# A Two-Helix Binder on Rad50, Variant by Variant

## The starting design and how it sits

What is the target? It is a segment of the DNA double-strand break repair Rad50 ATPase from Pyrococcus furiosus, a protein that helps cells mend broken DNA. The binding site lies on its helices, with lysines, acids and a few nonpolar side chains.

Target sequence: MENLRQLKEKLGDKSPEDIKKLLEELETKKTTIEEERNEITQRIGELKNKIGDLKTAIEELKKAKGKCPVCGRELTDEHREELLSKYHLDLNNSKNTLAKLIDRKSELERELRRIDMEIKRLTPLLTVAEQIRSIEEELN

What is the binder? It is a minibinder of 80 residues, built mainly from two helices joined by a loop.

Starting design: NSSKSSKSSKSAKKKKKIKIIRAALAIIDDAIDEEDKAIDDLDGDDDDDGDDDDARSTLRGILFKIDQALQIIQMALKLL

Co-folded model of the target and the binder:
Amino acid sequence: MENLRQLKEKLGDKSPEDIKKLLEELETKKTTIEEERNEITQRIGELKNKIGDLKTAIEELKKAKGKCPVCGRELTDEHREELLSKYHLDLNNSKNTLAKLIDRKSELERELRRIDMEIKRLTPLLTVAEQIRSIEEELN
Amino acid sequence: NSSKSSKSSKSAKKKKKIKIIRAALAIIDDAIDEEDKAIDDLDGDDDDDGDDDDARSTLRGILFKIDQALQIIQMALKLL
Repeated sequence: MENLRQLKEKLGDKSPEDIKKLLEELETKKTTIEEERNEITQRIGELKNKIGDLKTAIEELKKAKGKCPVCGRELTDEHREELLSKYHLDLNNSKNTLAKLIDRKSELERELRRIDMEIKRLTPLLTVAEQIRSIEEELN
Repeated sequence: NSSKSSKSSKSAKKKKKIKIIRAALAIIDDAIDEEDKAIDDLDGDDDDDGDDDDARSTLRGILFKIDQALQIIQMALKLL
């Protein structure tokens, strides 16, 4: 009886249905966040590959002599500098996007940890609420 | 004098603009490794949030510096 009163105090006013609803909402939110995190992880990989390709193109262009490796035109100093500028712009934009994606992924991973902690907290409370309901029903 | 003076002045302006572009590109090249390290520090998933803030601040500074160098290049290209 004292243990039942102590369990009810920890549980508060929550019914088994209240806790079930919260757990279901958390699991749905977790799935949604996991899907976004996975999509961002794929985008990060693709962007890292693009950045690697841009770096390779920049280095090849710096070393190129005679003809442009991209278009086959005569590679004047002016043409080289224009192409290098274009590649560096794309590279910098890509790195800025990559940094934002890494920040977003980290934010989602923190949210997943918060959700897992709340699920861990609520799961034993659901068990207690169900046991209390069962005991109360037997007393009728 | 007018024909030689005009042609020599135009060539000298073009060479000066190309020199400016190359200097700005060299600044970018020198910053790339530091920028890549800052990005890798962000992506490392270390539990030390203070280091992530430092890496983020460093990266923003480097990206701003590179963006300024790119603006110089674009201005020089428009004046060619």

How does it sit? In the starting model, the early part of binder helix 1 lies near target Asp77 to His88, where binder Lys14 and Arg22 face acids. Further along, binder Asp29, Glu35, Asp36 and Asp43 pair with target lysines, while Ile39 and Leu42 pack near Leu98, Ala99 and Ile102. Helix 2 runs back the other way, from binder Arg56 at target Asp103, through Leu63, Ile66 and Leu70, to Leu77 at target Glu82.

How far can this be trusted? Every structure and outcome here is computed by a model, and none has been tested in the laboratory.

## The middle of helix 1

What happens when L25V and E35H are made together? Binder Leu25 packs on target Leu84 and His88, and binder Glu35 packs on target Lys95 and forms a salt bridge with it.

Result: The pair is computed to be unfavorable, so the starting design remains the running best. The new contacts cannot be read reliably. Histidine is a weaker partner for a lysine than glutamate is, which may contribute, but the two mutations are not separated.

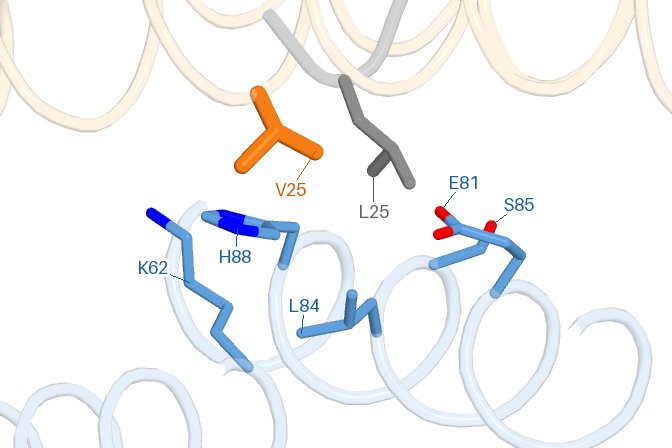
L25V in close-up, with the old side chain gray, the new one orange, and target Lys62, Glu81, Leu84, Ser85 and His88 blue. The close-ups each come from a single predicted structure, whose polar contacts are dashed; some don't hold up in repeat predictions, and the text doesn't count them.

What does D36V do by itself? Binder Asp36 sits between two target lysines, Lys55 and Lys95, with a salt bridge to each.

Result: This single mutation is computed to be unfavorable, and the running best is unchanged. The variant's own contacts are uncertain. Valine has no charge to offer either lysine, which is the likely reason.

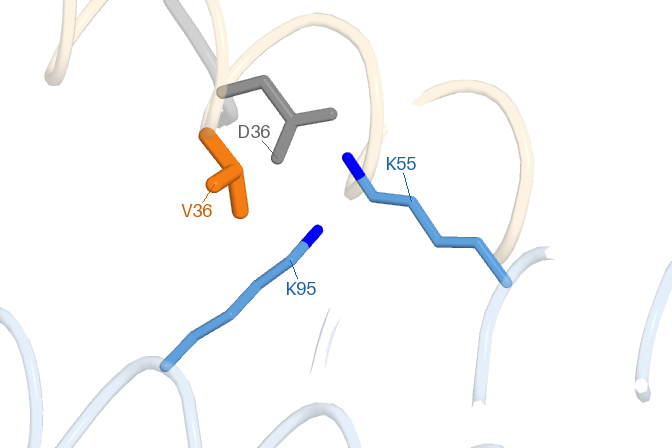
D36V, laid onto the earlier design's pose, beside target Lys55 and Lys95.

## From one end of the helices to the other

What if four contact positions change at once, through K14E, L42R, R56A and L70F? Binder Lys14 has a salt bridge with target Glu78, and Arg56 has one with target Asp103. Binder Leu42 packs on target Ala99 and Ile102, and Leu70 packs on target His88, Leu89 and Asn92.

Result: Taken together, the four are computed to be unfavorable, and the running best stays. No trustworthy new contacts emerge. K14E would set an acid near an acid, and R56A removes a charge, so lost charge pairing probably plays a part; the share of each mutation is unknown.

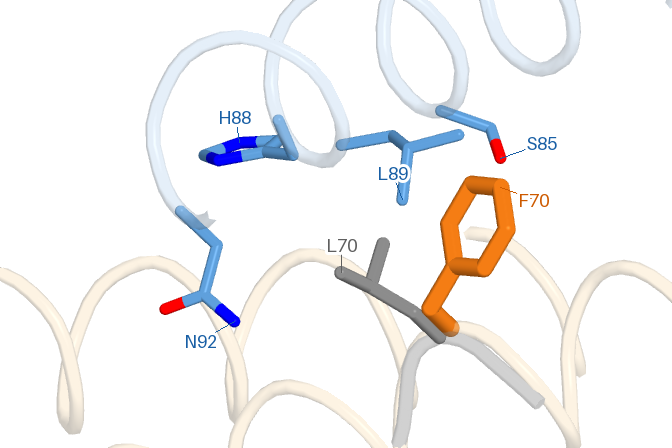
L70F, laid onto the earlier design's pose, near target Ser85, His88, Leu89 and Asn92.

What does K19A change? Binder Lys19 is on helix 1 but has no lasting contact with the target.

Result: K19A is computed to be neutral, about level with the running best, which is kept. Alanine makes no lasting contact either, in keeping with a position that matters little to the interface.

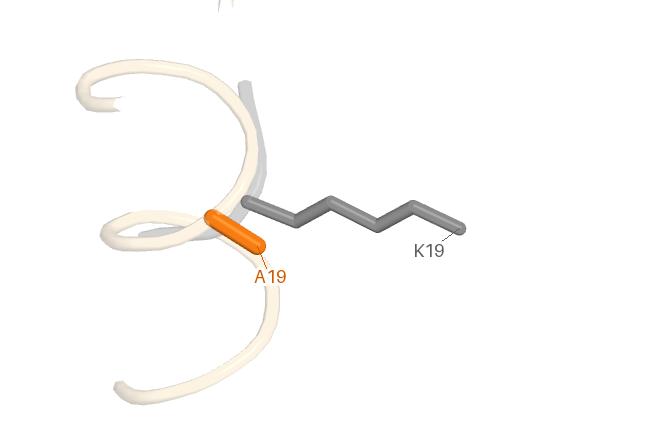
K19A in close-up, with no target residue near enough to be drawn.

## Around His88 and Arg110

What do D29E, I32F, D46N and R60M do as a group? Binder Asp29 has a salt bridge with target Lys62. Ile32 only grazes target His88 and Lys95, while Asp46 and Arg60 have no lasting contact.

Result: The group is computed to be favorable and becomes the running best. Glu29 keeps the salt bridge with Lys62 and adds packing and a hydrogen bond to His88; Phe32 packs on His88 and Leu91. Binder Leu25 loses its packing on Leu84, and Ile28 its packing on His88. The longer acid and larger aromatic ring may explain the gain, though the mutations came together.

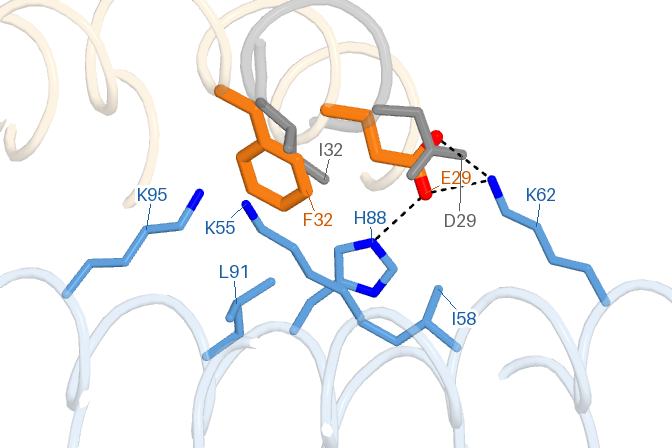
D29E and I32F near target Lys55, Ile58, Lys62, His88, Leu91 and Lys95.

How does the new running best respond to K17L, I21M and D49E? Binder Lys17 has no lasting target contact, Ile21 lies loosely against target Ser85, and Asp49 is only marginally in touch with target Arg110.

Result: The trio is computed to be unfavorable and is not carried forward. Yet Glu49 forms a salt bridge with Arg110, Met21 packs on Glu81, and binder Lys14, Leu25 and Ile28 gain packing on Glu78, Leu84 and His88. The contacts do not explain the poorer outcome.

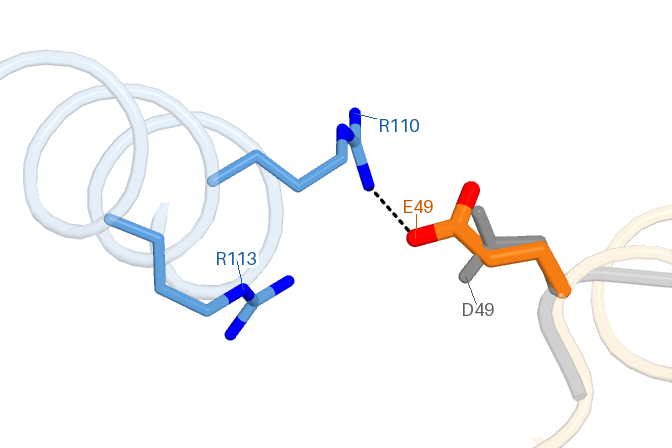
D49E near target Arg110 and Arg113, with the old binder laid onto the new pose.

What about R22Y, L25D and D49S? Binder Arg22 packs on target Glu81 and has salt bridges with Asp77 and Glu81, though target Arg80, of like charge, is close. Binder Leu25 packs on target His88, and Asp49 lightly meets Arg110.

Result: Computed to be unfavorable as a set, these mutations leave the running best in place. Where the new side chains settle is unclear. Tyrosine lacks the positive charge that arginine offers the two acids, a plausible but unisolated cause.

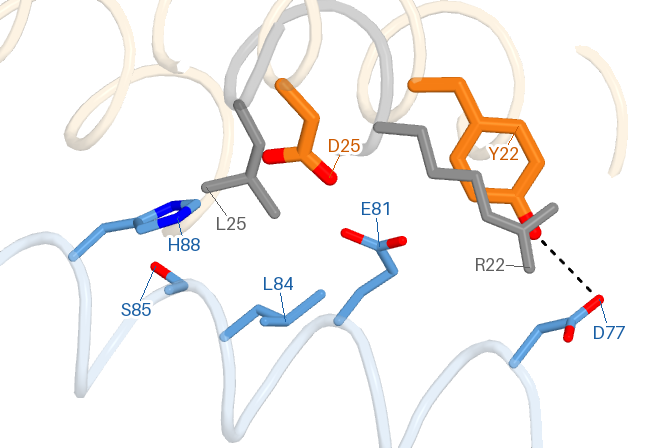
R22Y and L25D near target Asp77, Glu81, Leu84, Ser85 and His88.

## Lys95 and the Glu82 edge

What follows from K17A, E35V and I73V? Binder Lys17 has no lasting contact, Glu35 holds target Lys95 through packing and a salt bridge, and Ile73 sits loosely by target Ser85.

Result: The combination is computed to be strongly unfavorable, and the running best stands. Its contacts cannot be assigned with any assurance. Losing the negative charge opposite Lys95 is a likely contributor, but the other two mutations may matter too.

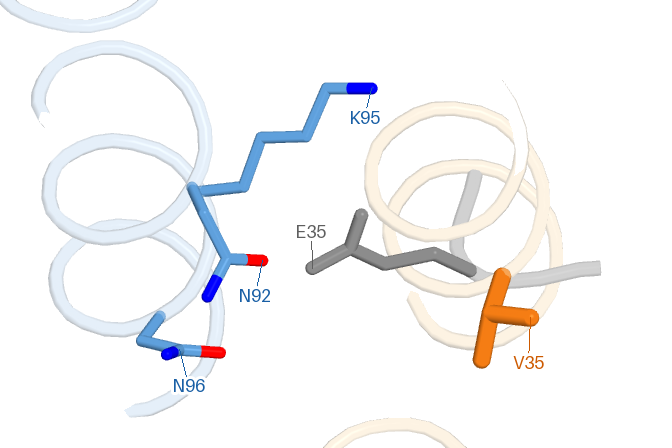
E35V, laid onto the earlier design's pose, near target Asn92, Lys95 and Asn96.

And A24L with L77I? Binder Ala24 has no lasting target contact, while Leu77, near the end of helix 2, packs on target Glu82.

Result: This pair is computed to be favorable and becomes the running best. Ile77 packs on both Glu81 and Glu82, while Leu24 still makes no lasting contact. The broader packing at 77 may help, but A24L cannot be ruled out as a contributor.

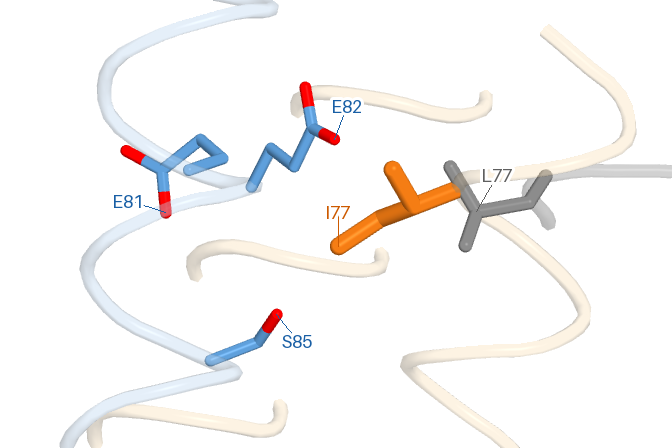
L77I near target Glu81, Glu82 and Ser85.

## The Asp77 end of the site

What do I18V, L70M and Q74H do together? Binder Ile18 packs on target Asp77 and Glu78. Leu70 packs on target His88 and Leu89, and Gln74 packs on target Ser85 and hydrogen-bonds to it.

Result: The three are computed to be strongly unfavorable, so the running best does not change. The model gives no dependable view of the new contacts. All three reshape side chains that touch the target, so a poorer fit is possible, with no single one identifiable as the cause.

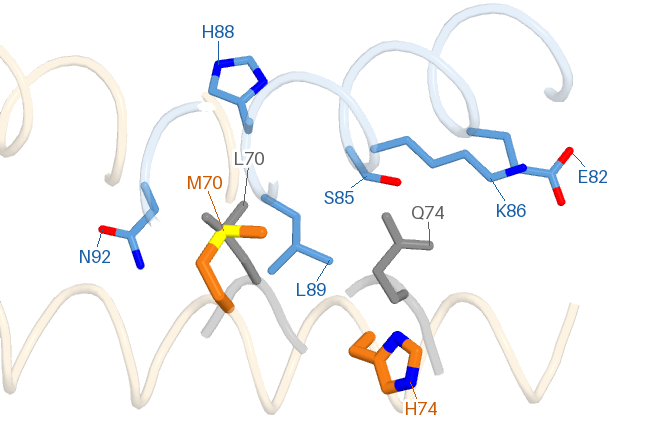
L70M and Q74H near target Glu82, Ser85, Lys86, His88, Leu89 and Asn92.

What does I18N do alone? The residue replaced is the same binder Ile18, packed on target Asp77 and Glu78.

Result: On its own, I18N is computed to be strongly unfavorable, and the running best is retained. The new contacts remain unresolved. Asparagine is polar and gives up isoleucine's nonpolar surface, which probably weakens the packing here.

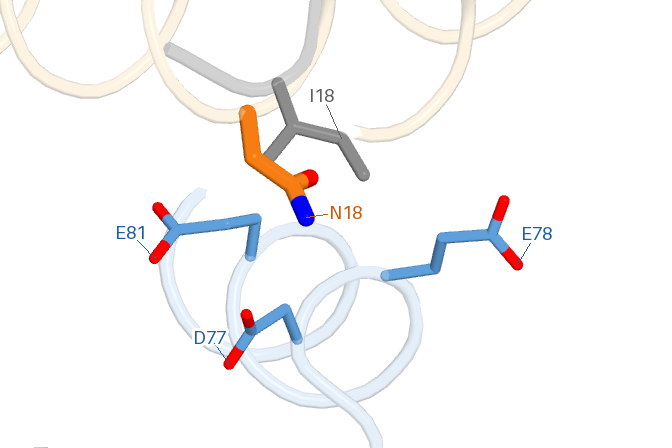
I18N, laid onto the earlier design's pose, near target Asp77, Glu78 and Glu81.

What if I18A comes with E29Y and M60L? Binder Ile18 still packs on target Asp77 and Glu78. Glu29 has its salt bridge with target Lys62 and its packing and hydrogen bond to His88, and Met60 packs on target Ala99.

Result: The trio is computed to be strongly unfavorable, and the running best is untouched. Its new contacts are too uncertain to describe. Alanine is smaller than isoleucine, and tyrosine lacks glutamate's charge for Lys62; either loss could count.

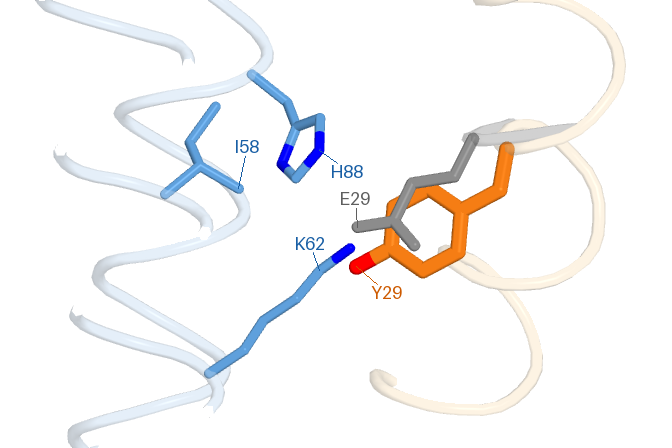
E29Y near target Ile58, Lys62 and His88.

## From Leu84 to Asn93

What does L25A do by itself? Binder Leu25 now sits only loosely among target Glu81, Leu84, Ser85 and His88.

Result: L25A is computed to be favorable and becomes the running best. Ala25 retains only a slight contact with His88, while binder Glu29 gains packing on Lys62. The contacts offer no clear explanation for the size of the benefit or its source.

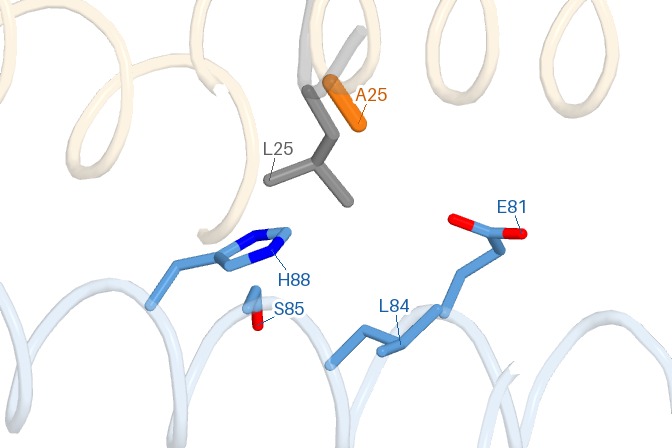
L25A near target Glu81, Leu84, Ser85 and His88.

How do I18P and D67Q fare together? Binder Ile18 packs on target Asp77, and Asp67 on helix 2 lightly meets target Leu89, Asn92 and Asn93.

Result: The pair is computed to be strongly unfavorable, leaving the running best as it was. Pro18 has no lasting contact, and Gln67 only skims Asn92. Binder Lys14 loses its salt bridge with Glu78, Arg22 its packing on Glu81, and Glu29 its packing on Lys62. Proline tends to disrupt helices, which may explain losses on both sides of position 18.

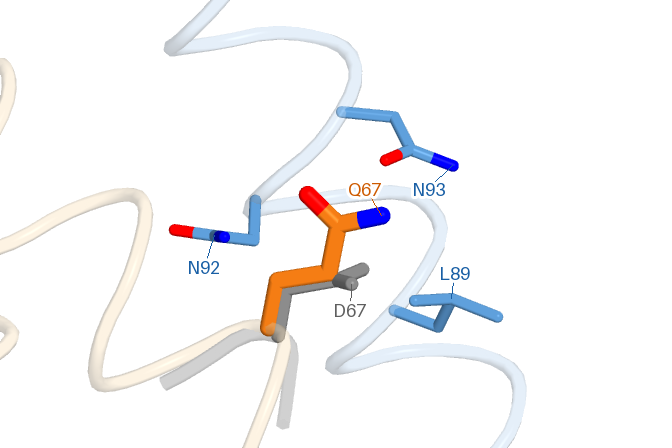
D67Q near target Leu89, Asn92 and Asn93.

## Helix 2 and the charged flanks

What happens with I18N, I21R, L59F and L63Y? Binder Ile18 packs on target Asp77, Ile21 on Glu81, and Leu59 on Ala99. Binder Leu63 packs on target Lys95 and Asn96, and its backbone hydrogen-bonds to Asn92.

Result: Together they are computed to be strongly unfavorable, and the running best holds. How the new residues meet the target is not clear. I18N is already unfavorable alone and may account for much of this, so the other three cannot be judged separately.

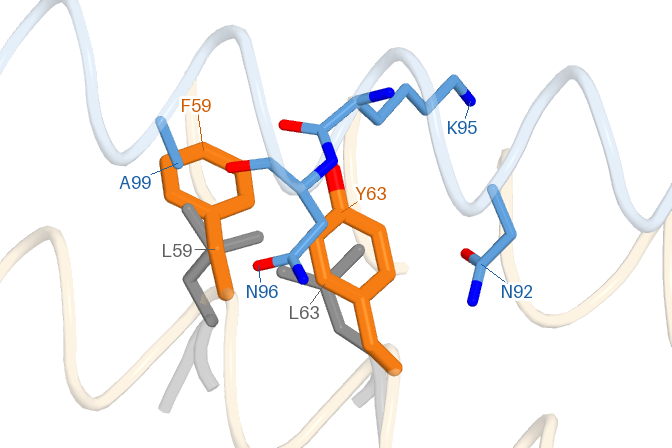
L63Y and L59F, laid onto the earlier design's pose, near target Asn92, Lys95, Asn96 and Ala99.

What of R56V, L70Q and Q74H? Binder Arg56 packs on target Asp103 and has a salt bridge with it. Leu70 packs on target His88 and Leu89, and Gln74 is in loose contact with Ser85, Lys86 and Leu89.

Result: The set is computed to be strongly unfavorable and is set aside. No reliable replacement contacts can be named. Valine cannot supply arginine's charge to Asp103, and glutamine puts a polar group where leucine packs; both are likely costs, though unseparated.

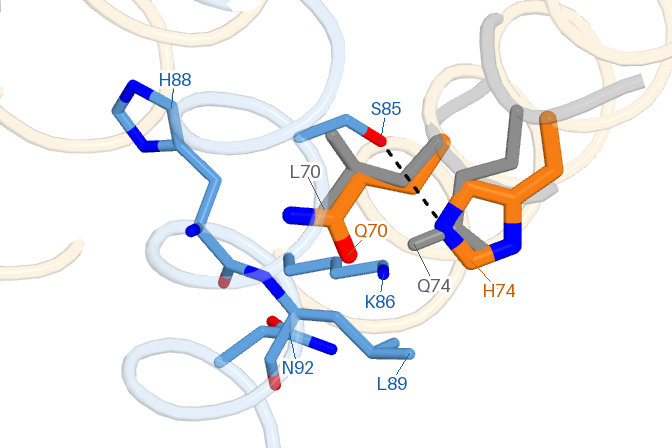
L70Q and Q74H near target Ser85, Lys86, His88, Leu89 and Asn92.

And R22S, E35D and Q74D? Binder Arg22 packs on target Glu81 and has salt bridges with Asp77 and Glu81. Glu35 packs on and pairs with Lys95, and Gln74 lightly touches Ser85, Lys86 and Leu89.

Result: These three are computed to be strongly unfavorable, and the running best remains. Ser22 keeps only a hydrogen bond to Glu81, Asp35 retains both kinds of contact with Lys95, and Asp74 is left with a faint touch on Ser85. Losing the positive charge at 22 is the clearest candidate cause, though not an isolated one.

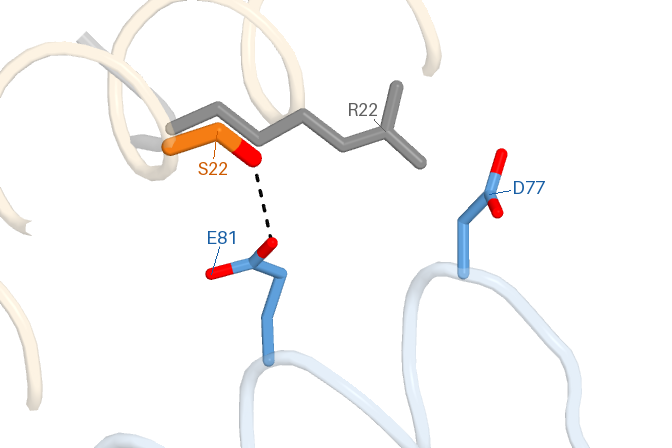
R22S near target Asp77 and Glu81.

What do F32E, E35Q and L70I do together? Binder Phe32 packs on target His88, Leu91 and Asn92. Glu35 packs on Lys95 and has a salt bridge with it, and Leu70 packs on His88 and Leu89.

Result: The trio is computed to be favorable and becomes the running best. Glu32 hydrogen-bonds to His88, and its backbone does so to Lys95. Gln35 packs on Lys95 and hydrogen-bonds to Asn92 and Lys95, while Ile70 keeps leucine's packing. Binder Glu29 loses its hydrogen bond to His88 and its packing on Lys62. The new polar contacts may outweigh those losses, but the mutations are not separated.

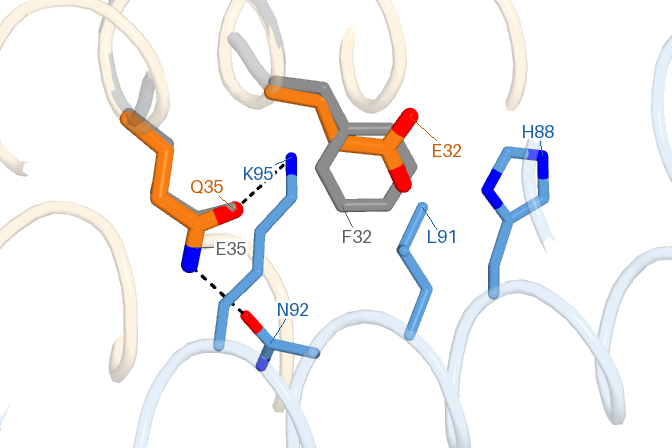
F32E and E35Q near target His88, Leu91, Asn92 and Lys95.

## The best design overall

Which design finishes ahead? It is this last variant, computed to be strongly favorable relative to the starting design. It carries A24L, L25A, D29E, I32E, E35Q, D46N, R60M, L70I and L77I.

Final design: NSSKSSKSSKSAKKKKKIKIIRALAAIIEDAEDEQDKAIDDLDGDNDDDGDDDDARSTLMGILFKIDQAIQIIQMAIKLL

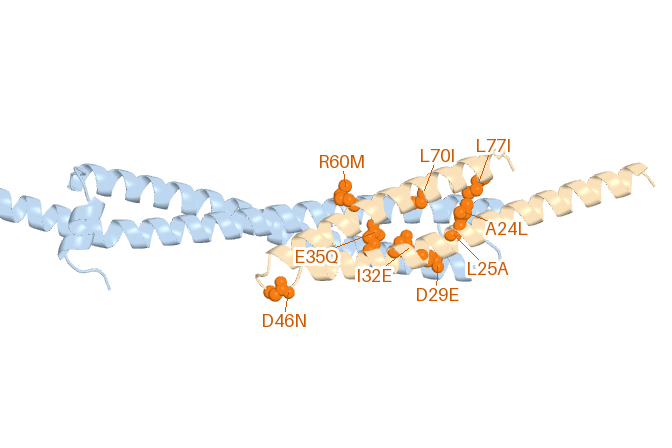
The whole final complex, with the target pale blue, the binder pale orange, and the side chains that differ from the start shown as orange spheres.

## What this target wants from a binder

Which positions carry the interface? At the Asp77 end, the predictions favor keeping isoleucine at binder position 18. Asparagine is strongly unfavorable there even alone, and valine, alanine and proline appear only in strongly unfavorable groups. Next to it, arginine at 22 suits target Asp77 and Glu81; both groups that replace it do worse.

What suits the lysines? The predictions favor an acid at binder 36, between target Lys55 and Lys95, where valine alone is unfavorable. Glutamate at 29, facing Lys62, belongs to a favorable group. At 35, glutamine comes out ahead in company, while histidine, valine and even aspartate sit in unfavorable groups, so charge alone does not settle that position.

What suits the middle and helix 2? Alanine at 25 is favored on its own. Position 32 tolerates quite different side chains, since phenylalanine and then glutamate each arrive in a favorable group. Isoleucine at 70 and 77 also comes with favorable groups, whereas phenylalanine, methionine and glutamine at 70 do not. Arginine at 56 matches target Asp103, and both groups that remove it fare worse.

What is best avoided? The predictions advise against polar or helix-breaking residues at 18 and against removing charges that face opposite charges on the target. They also caution against counting contacts as proof: an added salt bridge to Arg110 comes within an unfavorable group, while trimming Leu25 to alanine is favorable despite lighter contact.